Swaps in a minibinder against cofilin

The target is cofilin from Sordariomycetes.

Target sequence: MSSYSGVKIAPEVIEEFTKLKLKKAYKYIILKLSDDLKEVVVETTSSSEDWEEFRNKLLEAKFKTPTGHTKSPRYAIYDLHYETPEGPRTRIIFIAWSPDDAGIKAKMTYASSKDAAKRCLNGVHVEVQANDNDDLEFKTFCDKATRSN

Starting binder: SREEKRREKLERVYEELYRVVMSIDDDMDEEELRKAYKKFKRYEKRLVKIAEEEGIDEEELLRKIKKYGEIMEEGLREMEEKRASQ

Backbone model:
Amino acid sequence: MSSYSGVKIAPEVIEEFTKLKLKKAYKYIILKLSDDLKEVVVETTSSSEDWEEFRNKLLEAKFKTPTGHTKSPRYAIYDLHYETPEGPRTRIIFIAWSPDDAGIKAKMTYASSKDAAKRCLNGVHVEVQANDNDDLEFKTFCDKATRSN
Amino acid sequence: SREEKRREKLERVYEELYRVVMSIDDDMDEEELRKAYKKFKRYEKRLVKIAEEEGIDEEELLRKIKKYGEIMEEGLREMEEKRASQ
């Protein structure tokens, strides 16, 4: 049941995703939960093809706490271009970034909201779970994103 | 309908489990997290039982719930390790 999580999806999420999917406006979109944890919102859109720029944004993501900030999960959408023996291919990848050293509350709230966020993104068929710095190395990511063929 | 009534029962138990999940806070000590985890496991067992008895196919829901349990277990292990190393 889609209502189990209770999180809402900001209209801009669908709008920006549609631009990425149909107009190739962005290479990636980073999504986060609002500060009150009730809504999925767009944090960043970018047309940059620099993987290290994208990777660093995920690694630097913060989760607000009463005393400051801790490391945080994020969701991301990445328009991956890659080579196969049959030629170049593209896939739109949903990335669930949940760093192992994020706090329990952050990991729980992003885990509970993931299905709602992913369900509203028609045309994403591949999910990649990433939990540490090695999972965000480009080769490792590509292997996970293209493994099922 | 009977199908609607079965799904409503599942949803009610899930809401209670979700309430436990959302009560987790990073300032909980080991005892507090362990109590929340025990409460979570009770609701998890009820959900699995309802899904099995009613023939409800909620594989995605049950996988999500399993992930919640893994996060709490990891947190408890980390607290235990820190306590033992002091």
């Amino acid at each position: 049941m889609s209502s189990y999580s209770g999180v809402k999806i900001a209209p801009e999420v669908i709008e920006e995703f549609t631009k990425l999917k149909l107009k190739k406006a962005y290479k990636y979109i980073i999504l986060k939960l609002s500060d009150d944890l009730k809504e999925v919102v767009v944090e960043t859109t970018s047309s940059s093809e620099d993987w290290e720029e994208f990777r660093n944004k995920l690694l630097e993501a913060k989760f607000k706490t009463p005393t400051g900030h801790t490391k945080s999960p994020r969701y991301a959408i990445y328009d991956l271009h890659y080579e196969t023996p049959e030629g170049p291919r593209t896939r739109i990848i949903f990335i669930a970034w949940s760093p192992d050293d994020a706090g329990i509350k952050a990991k729980m709230t992003y885990a509970s909201s993931k299905d709602a966020a992913k369900r509203c993104l028609n045309g994403v068929h591949v999910e990649v779970q990433a939990n540490d710095n090695d999972d965000l190395e480009f080769k490792t990511f590509c292997d996970k994103a293209t493994r099922s063929n | 309908s009977r199908e609607e009534k079965r799904r409503e029962k599942l949803e009610r138990v899930y809401e209670e489990l979700y309430r436990v999940v959302m009560s987790i806070d990073d300032d909980m000590d080991e005892e507090e997290l362990r109590k929340a985890y025990k409460k979570f496991k009770r609701y998890e067992k009820r959900l699995v039982k309802i899904a099995e008895e009613e023939g409800i196919d909620e594989e995605e829901l049950l996988r999500k719930i399993k992930k919640y349990g893994e996060i709490m277990e990891e947190g408890l292990r980390e607290m235990e390790e820190k306590r033992a190393s002091q």

All structures and binding changes described here are computed predictions, not laboratory observations.

Variant 1. In a binder loop, Asp26 rests against the target's Gly103 and hydrogen-bonds to the backbone of its Ile104 and Lys105. Is D26H predicted to make the starting binder less effective? Result: Yes, far less effective. No reliable binding arrangement emerges, and the swap is dropped. Aspartate suits the exposed backbone NH groups at the start of a helix, and histidine probably cannot cap this target helix in the same way.

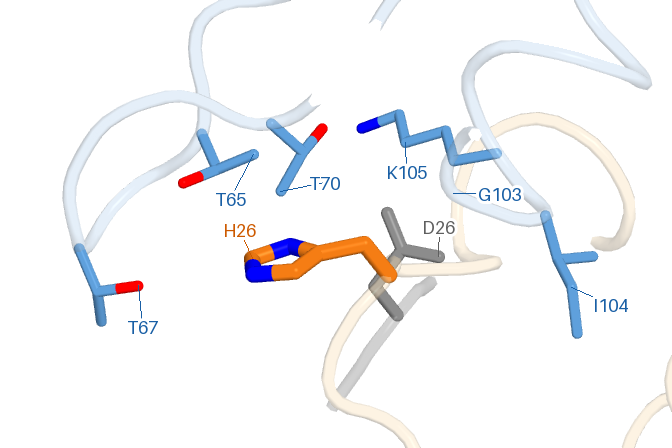
D26H near the target's Gly103, Ile104 and Lys105, with the old side chain gray, the new one orange and target residues blue. These views use one predicted model apiece and draw its polar contacts as dashes; a bond that most other predictions lack is treated as absent in the text.

Variant 2. The binder's Val21, Tyr68 and Ile71 all touch the target's Met108, while its Ile24 meets the target's Ile104 and Lys105. Do V21R, I24A, Y68F and I71M together hurt or help predicted binding? Result: Neither. The binder docks differently, with Arg21 against the target's Met108 and Ala111 and the other three new residues making little or no contact. Similar outcomes can thus hide different interfaces. The starting design remains the running best.

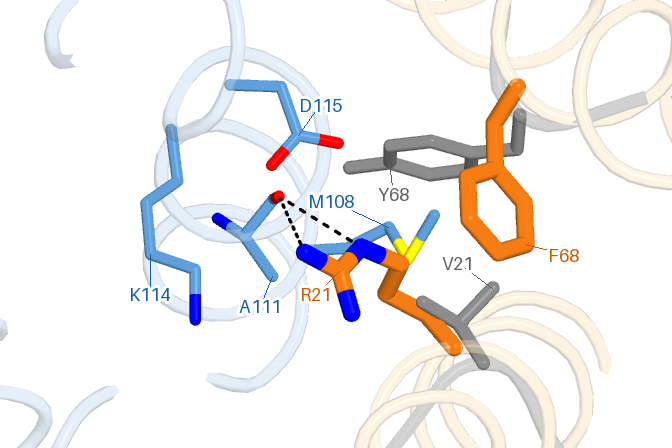
V21R and Y68F near the target's Met108, Ala111, Lys114 and Asp115, with the old binder overlaid on the new pose.

Variant 3. Met72, in the binder's third helix, lies against the target's Met108. Which direction does predicted binding move with M72E? Result: Sharply downward. The binder can no longer be placed with confidence, and Met72 stays. The likely cost is stripping water from a charged group beside a hydrophobic side chain.

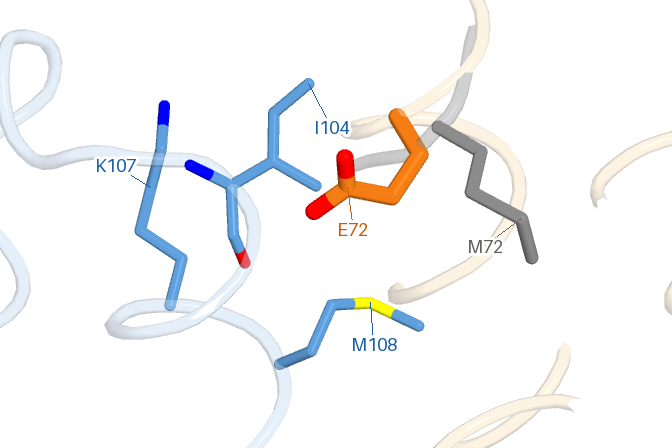
M72E near the target's Ile104, Lys107 and Met108, with the variant overlaid on the earlier pose.

Variant 4. The binder's Leu61, also in the third helix, leans on the target's Tyr4. Would ordering L61K be expected to give me a better binder than I have now? Result: No, a worse one. Its docking is uncertain, and the swap is discarded. Leucine plausibly offers the aromatic ring a better nonpolar surface than charged, flexible lysine does.

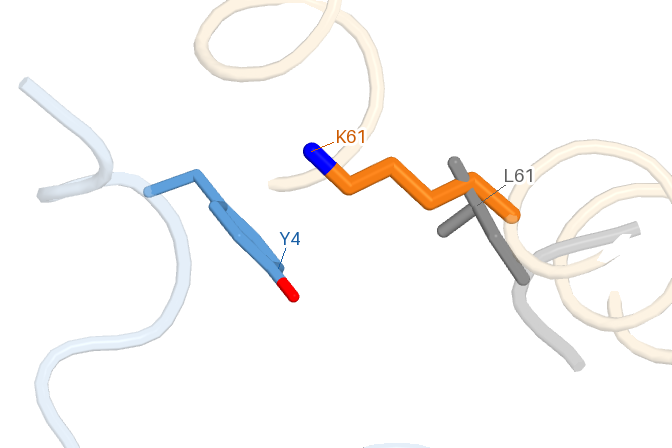
L61K beside the target's Tyr4.

Variant 5. The binder's Glu11 and Leu61 touch the target's Tyr4. Its Ile24 contacts the target's Ile104, which its Leu33 only grazes. Do E11N, I24T, L33Q and L61F render the binder less effective in the prediction? Result: Yes, much less effective. No dependable complex is modelled, and none is kept. Two contact regions change at once, so no single swap can be blamed.

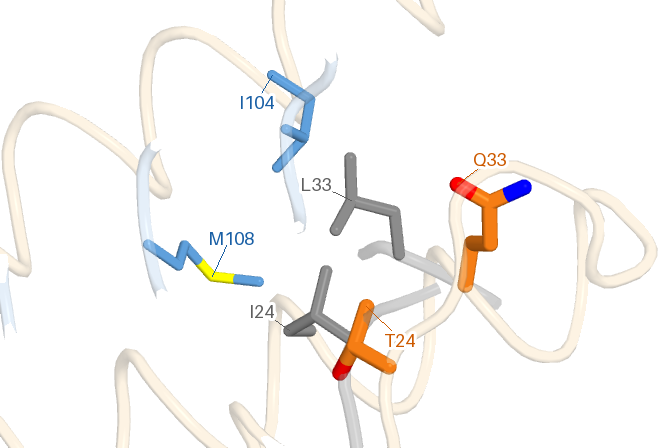
I24T and L33Q near the target's Ile104 and Met108.

Variant 6. Gly75, in the binder's third helix, scarcely reaches the target's Ile104. Does G75T hurt or help modelled binding? Result: It helps, and this becomes the running best. The binder's Thr75 and Leu33 both now sit against the target's Ile104, though its Met22 loses contact with the target's Thr109. Threonine probably fills space that glycine, having no side chain, leaves empty.

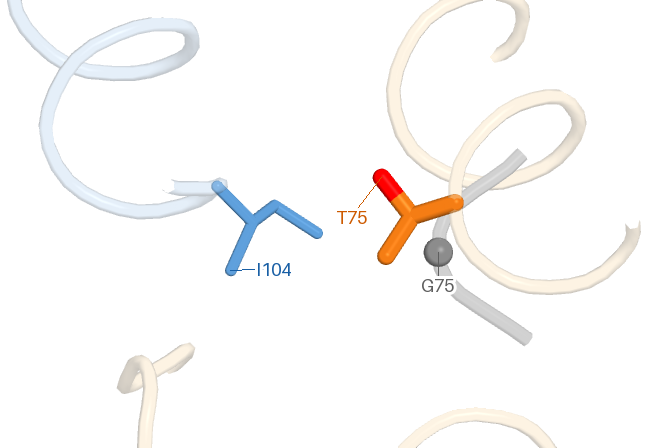
G75T beside the target's Ile104.

Variant 7. The binder's Tyr14 and Val21 touch the target's Tyr4 and Met108, respectively. Its Glu60 pairs with the target's Arg119 but lies near the like-charged Asp115, and its Glu74 is close to the target's Asp100. Which way does computed binding move with Y14I, V21F, E60V and E74H? Result: Steeply downward. The set yields no trustworthy placement and is dropped. Disturbed packing and a lost salt bridge may outweigh any relief from charge repulsion.

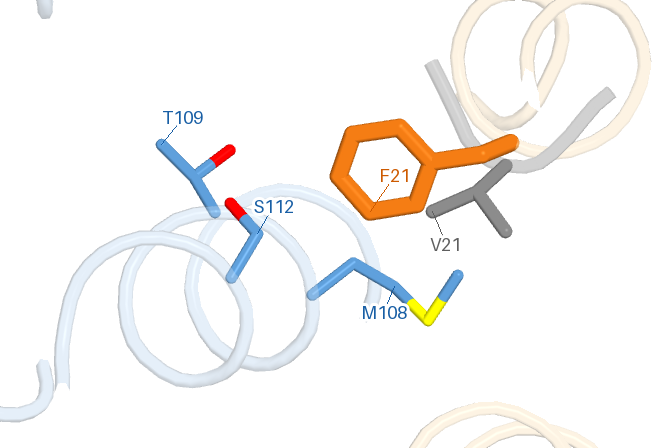
V21F near the target's Met108, Thr109 and Ser112.

Variant 8. The binder's Ile24 and, faintly, Asp25 touch the target's Ile104. Its Lys67 brushes the target's Ala111, and its Met72 meets the target's Met108. Would ordering I24T, D25N, K67L and M72E give me a better predicted binder? Result: No, a far worse one. Docking is unresolved, and the running best stands. M72E is damaging alone in variant 3 and could be enough here, though the others may contribute.

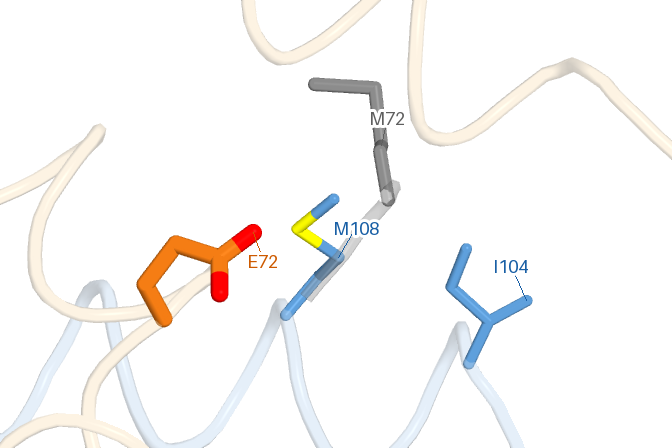
M72E near the target's Ile104 and Met108, with the variant superimposed on the earlier pose.

Variant 9. Glu8, in the binder's first helix, has no lasting contact with the target. Is E8D expected to make the binder less effective? Result: No, about equally effective. Aspartate makes no lasting contact either and is not kept. Shortening an uninvolved side chain while preserving its charge presumably changes little.

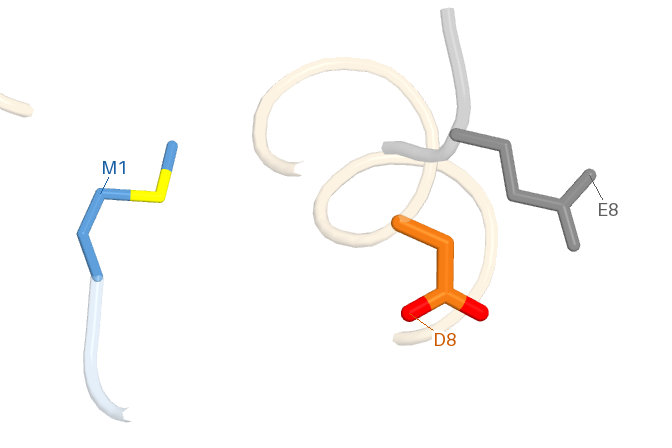
E8D shown with the target's Met1.

Variant 10. The binder's Glu11 now touches the target's Met1, while its Glu15 has no steady partner. Its Ile71 spans the target's Ile104, Lys107 and Met108, and its Met72 also meets that methionine. Do E11I, E15V, I71M and M72Y hurt or help predicted binding? Result: They hurt badly. With no convincing complex, all four are dropped. Disrupted hydrophobic packing is one possible cause, but the effects cannot be separated.

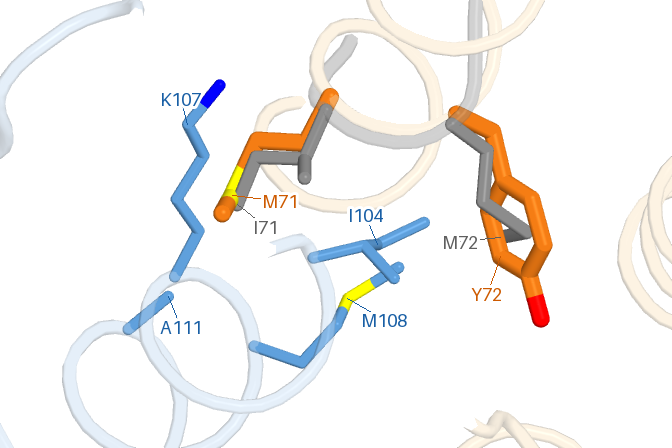
I71M and M72Y near the target's Ile104, Lys107, Met108 and Ala111, with the variant overlaid on the earlier pose.

Variant 11. The binder's loop residue Ile24 rests on the target's Ile104. Which direction does predicted binding move with I24A alone? Result: Sharply upward, giving a new running best. Alanine keeps that contact, the binder's Met22 gains one with the target's Met108, and its Asp26 loses the hydrogen bond to the target's Lys105 backbone. These contacts do not readily explain so large a gain, though a smaller side chain may let the loop settle more comfortably.

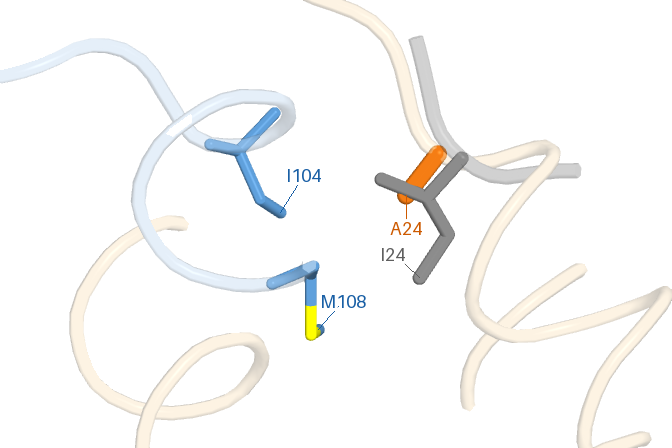
I24A near the target's Ile104 and Met108.

Variant 12. The binder's Asp26 still touches the target's Gly103 and hydrogen-bonds to its Ile104 backbone. Would ordering D26M be expected to give me a better binder? Result: No, a much worse one. The binder finds no clear position, so Asp26 stays. Methionine and histidine both fare poorly here, suggesting that the site needs a short, negatively charged hydrogen-bond acceptor.

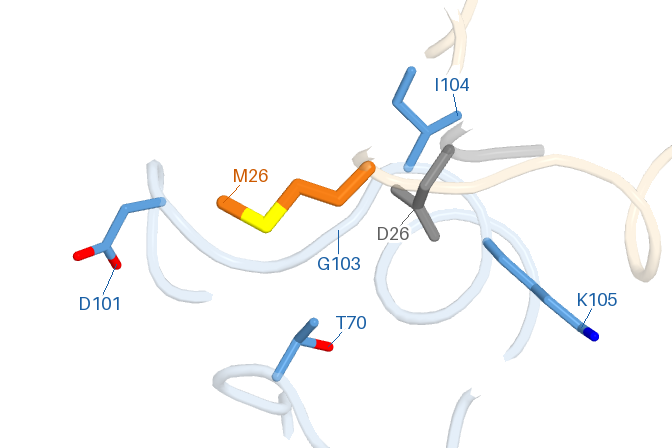
D26M near the target's Gly103, Ile104 and Lys105.

Variant 13. Glu78, in the binder's third helix, only skims the target's Asp100. Does E78Q render the modelled binder less effective? Result: No, about equally effective. Glutamine hydrogen-bonds to that aspartate's backbone but is not carried forward. A bond at the interface's edge may merely replace one with water.

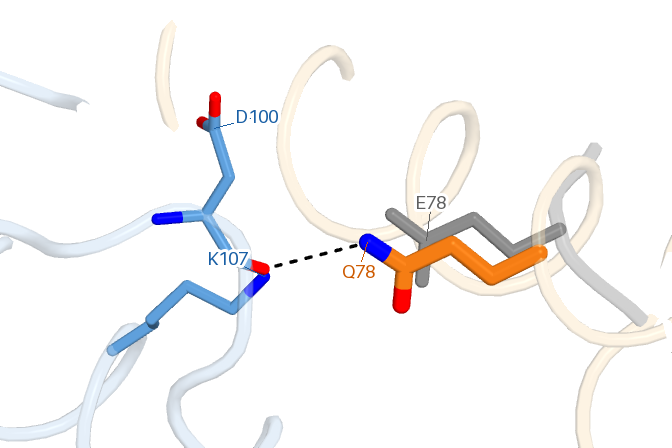
E78Q near the target's Asp100 and Lys107.

Variant 14. The binder's Asp25 grazes the target's Ile104 and Lys105, and its Glu58 grazes the target's Tyr4. Between them, its Tyr68 and Ile71 cover the target's Ile104, Lys107, Met108, Ala111 and Ser112. Do D25Y, E58V, Y68L and I71W hurt or help computed binding? Result: They hurt greatly. The docking becomes unreliable, and the set is discarded. Reshaping two central side chains may spoil the fit, but the loop swaps could matter too.

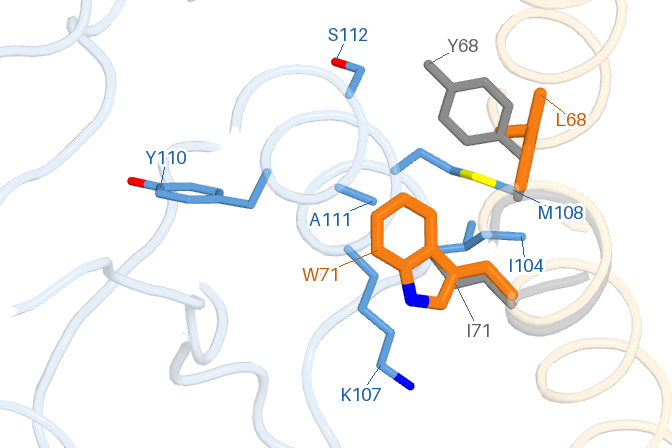
I71W and Y68L near the target's Ile104, Lys107, Met108, Ala111 and Ser112, with the variant superimposed on the earlier pose.

Variant 15. Lys67, in the binder's third helix, lightly brushes the target's Ala111. Which way does predicted binding move with K67E? Result: Nowhere; it stays about flat. Glutamate settles against that alanine and forms a salt bridge with the target's Lys114, while the binder's Lys64 reaches the target's Asp115. The cost of drawing charges out of water may cancel their attraction. The running best is unchanged.

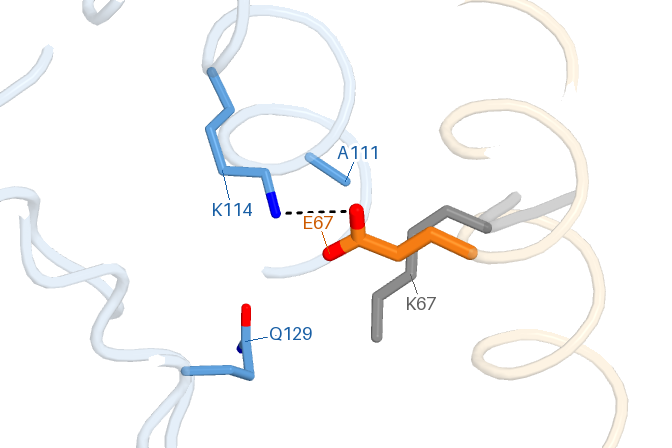
K67E near the target's Ala111, Lys114 and Gln129.

Variant 16. The binder's loop residue Asp25 makes only glancing contact with the target's Ile104 and Lys105. Would ordering D25L give me a better predicted binder? Result: No, a far worse one. No settled complex appears, and the swap is dropped. Such slight contacts do not explain the loss; aspartate may help shape the loop that positions the binder's Ala24 and Asp26.

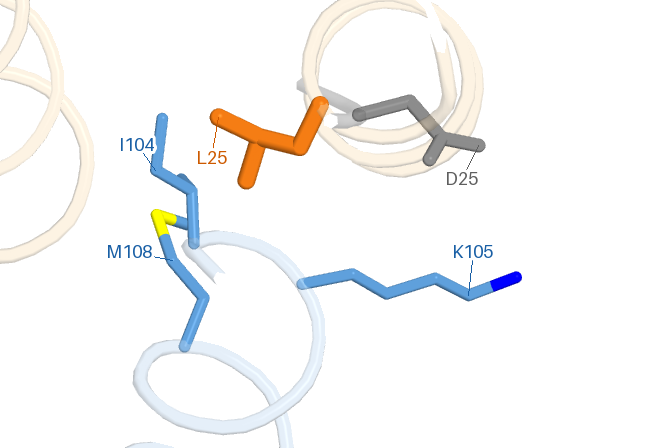
D25L near the target's Ile104, Lys105 and Met108.

Variant 17. The binder's Tyr18, in the first helix, skims the target's Tyr4, Ser5 and Ser112, while its Lys39, in the second, has no steady target contact. Its Lys67 brushes the target's Ala111, and its Met72 lies on the target's Met108. Are Y18H, K39R, K67E and M72F predicted to make the binder less effective? Result: No, more effective, and all four enter the running best. His18 hydrogen-bonds to the target's Ser112, Glu67 pairs with the target's Lys114, and Phe72 covers the target's Ile104 as well as Met108. The binder's Arg39 stays uninvolved, and its Lys64 gains a hydrogen bond to the target's Ser3 backbone. Since K67E alone changes little, broader hydrophobic coverage or the new hydrogen bonds may be responsible, but no swap can be credited individually.

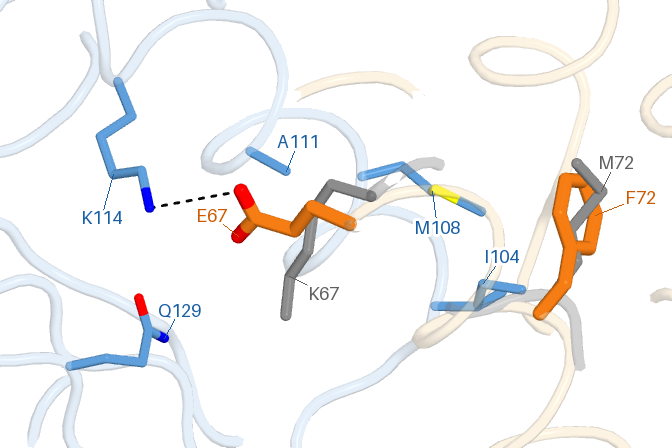
K67E and M72F near the target's Ile104, Met108, Ala111 and Lys114.

The best design overall is variant 17, which carries Y18H, I24A, K39R, K67E, M72F and G75T. It is predicted to bind far better than the starting design, with a confidently modelled interface.

Final binder: SREEKRREKLERVYEELHRVVMSADDDMDEEELRKAYKRFKRYEKRLVKIAEEEGIDEEELLRKIKEYGEIFEETLREMEEKRASQ

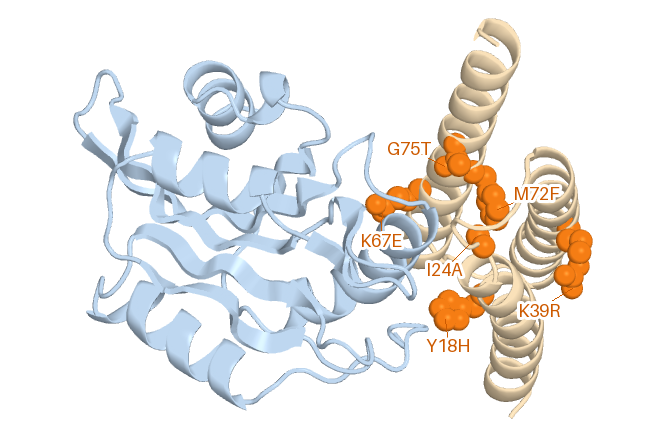
The whole final complex, with the target pale blue, the binder pale orange and side chains that differ from the start as orange spheres.

What does this target want from a binder? The predictions favor close, largely nonpolar packing around the target's Ile104 and Met108, supplied by the binder's Val21, Ala24, Leu33, Tyr68, Ile71, Phe72 and Thr75. Fit seems to matter more than bulk: the two gains traced to single swaps come from shrinking position 24 to alanine and enlarging position 75 to threonine. They also favor aspartate at binder position 26, to meet the target's backbone, and at 25, perhaps to shape the loop.

Further along, the binder's Glu11, Tyr14 and Leu61 surround the target's Tyr4. Its His18 and Tyr68 hydrogen-bond to the target's Ser112, and its Glu60 and Glu67 pair with the target's Arg119 and Lys114, respectively. An added polar contact alone, as with E78Q or K67E, brings no clear predicted gain.

The predictions argue against putting charge into the binder's hydrophobic contacts, as in L61K and M72E, and against replacing either of those loop aspartates. Changing several interface positions at once usually fares poorly here and hides which swap matters.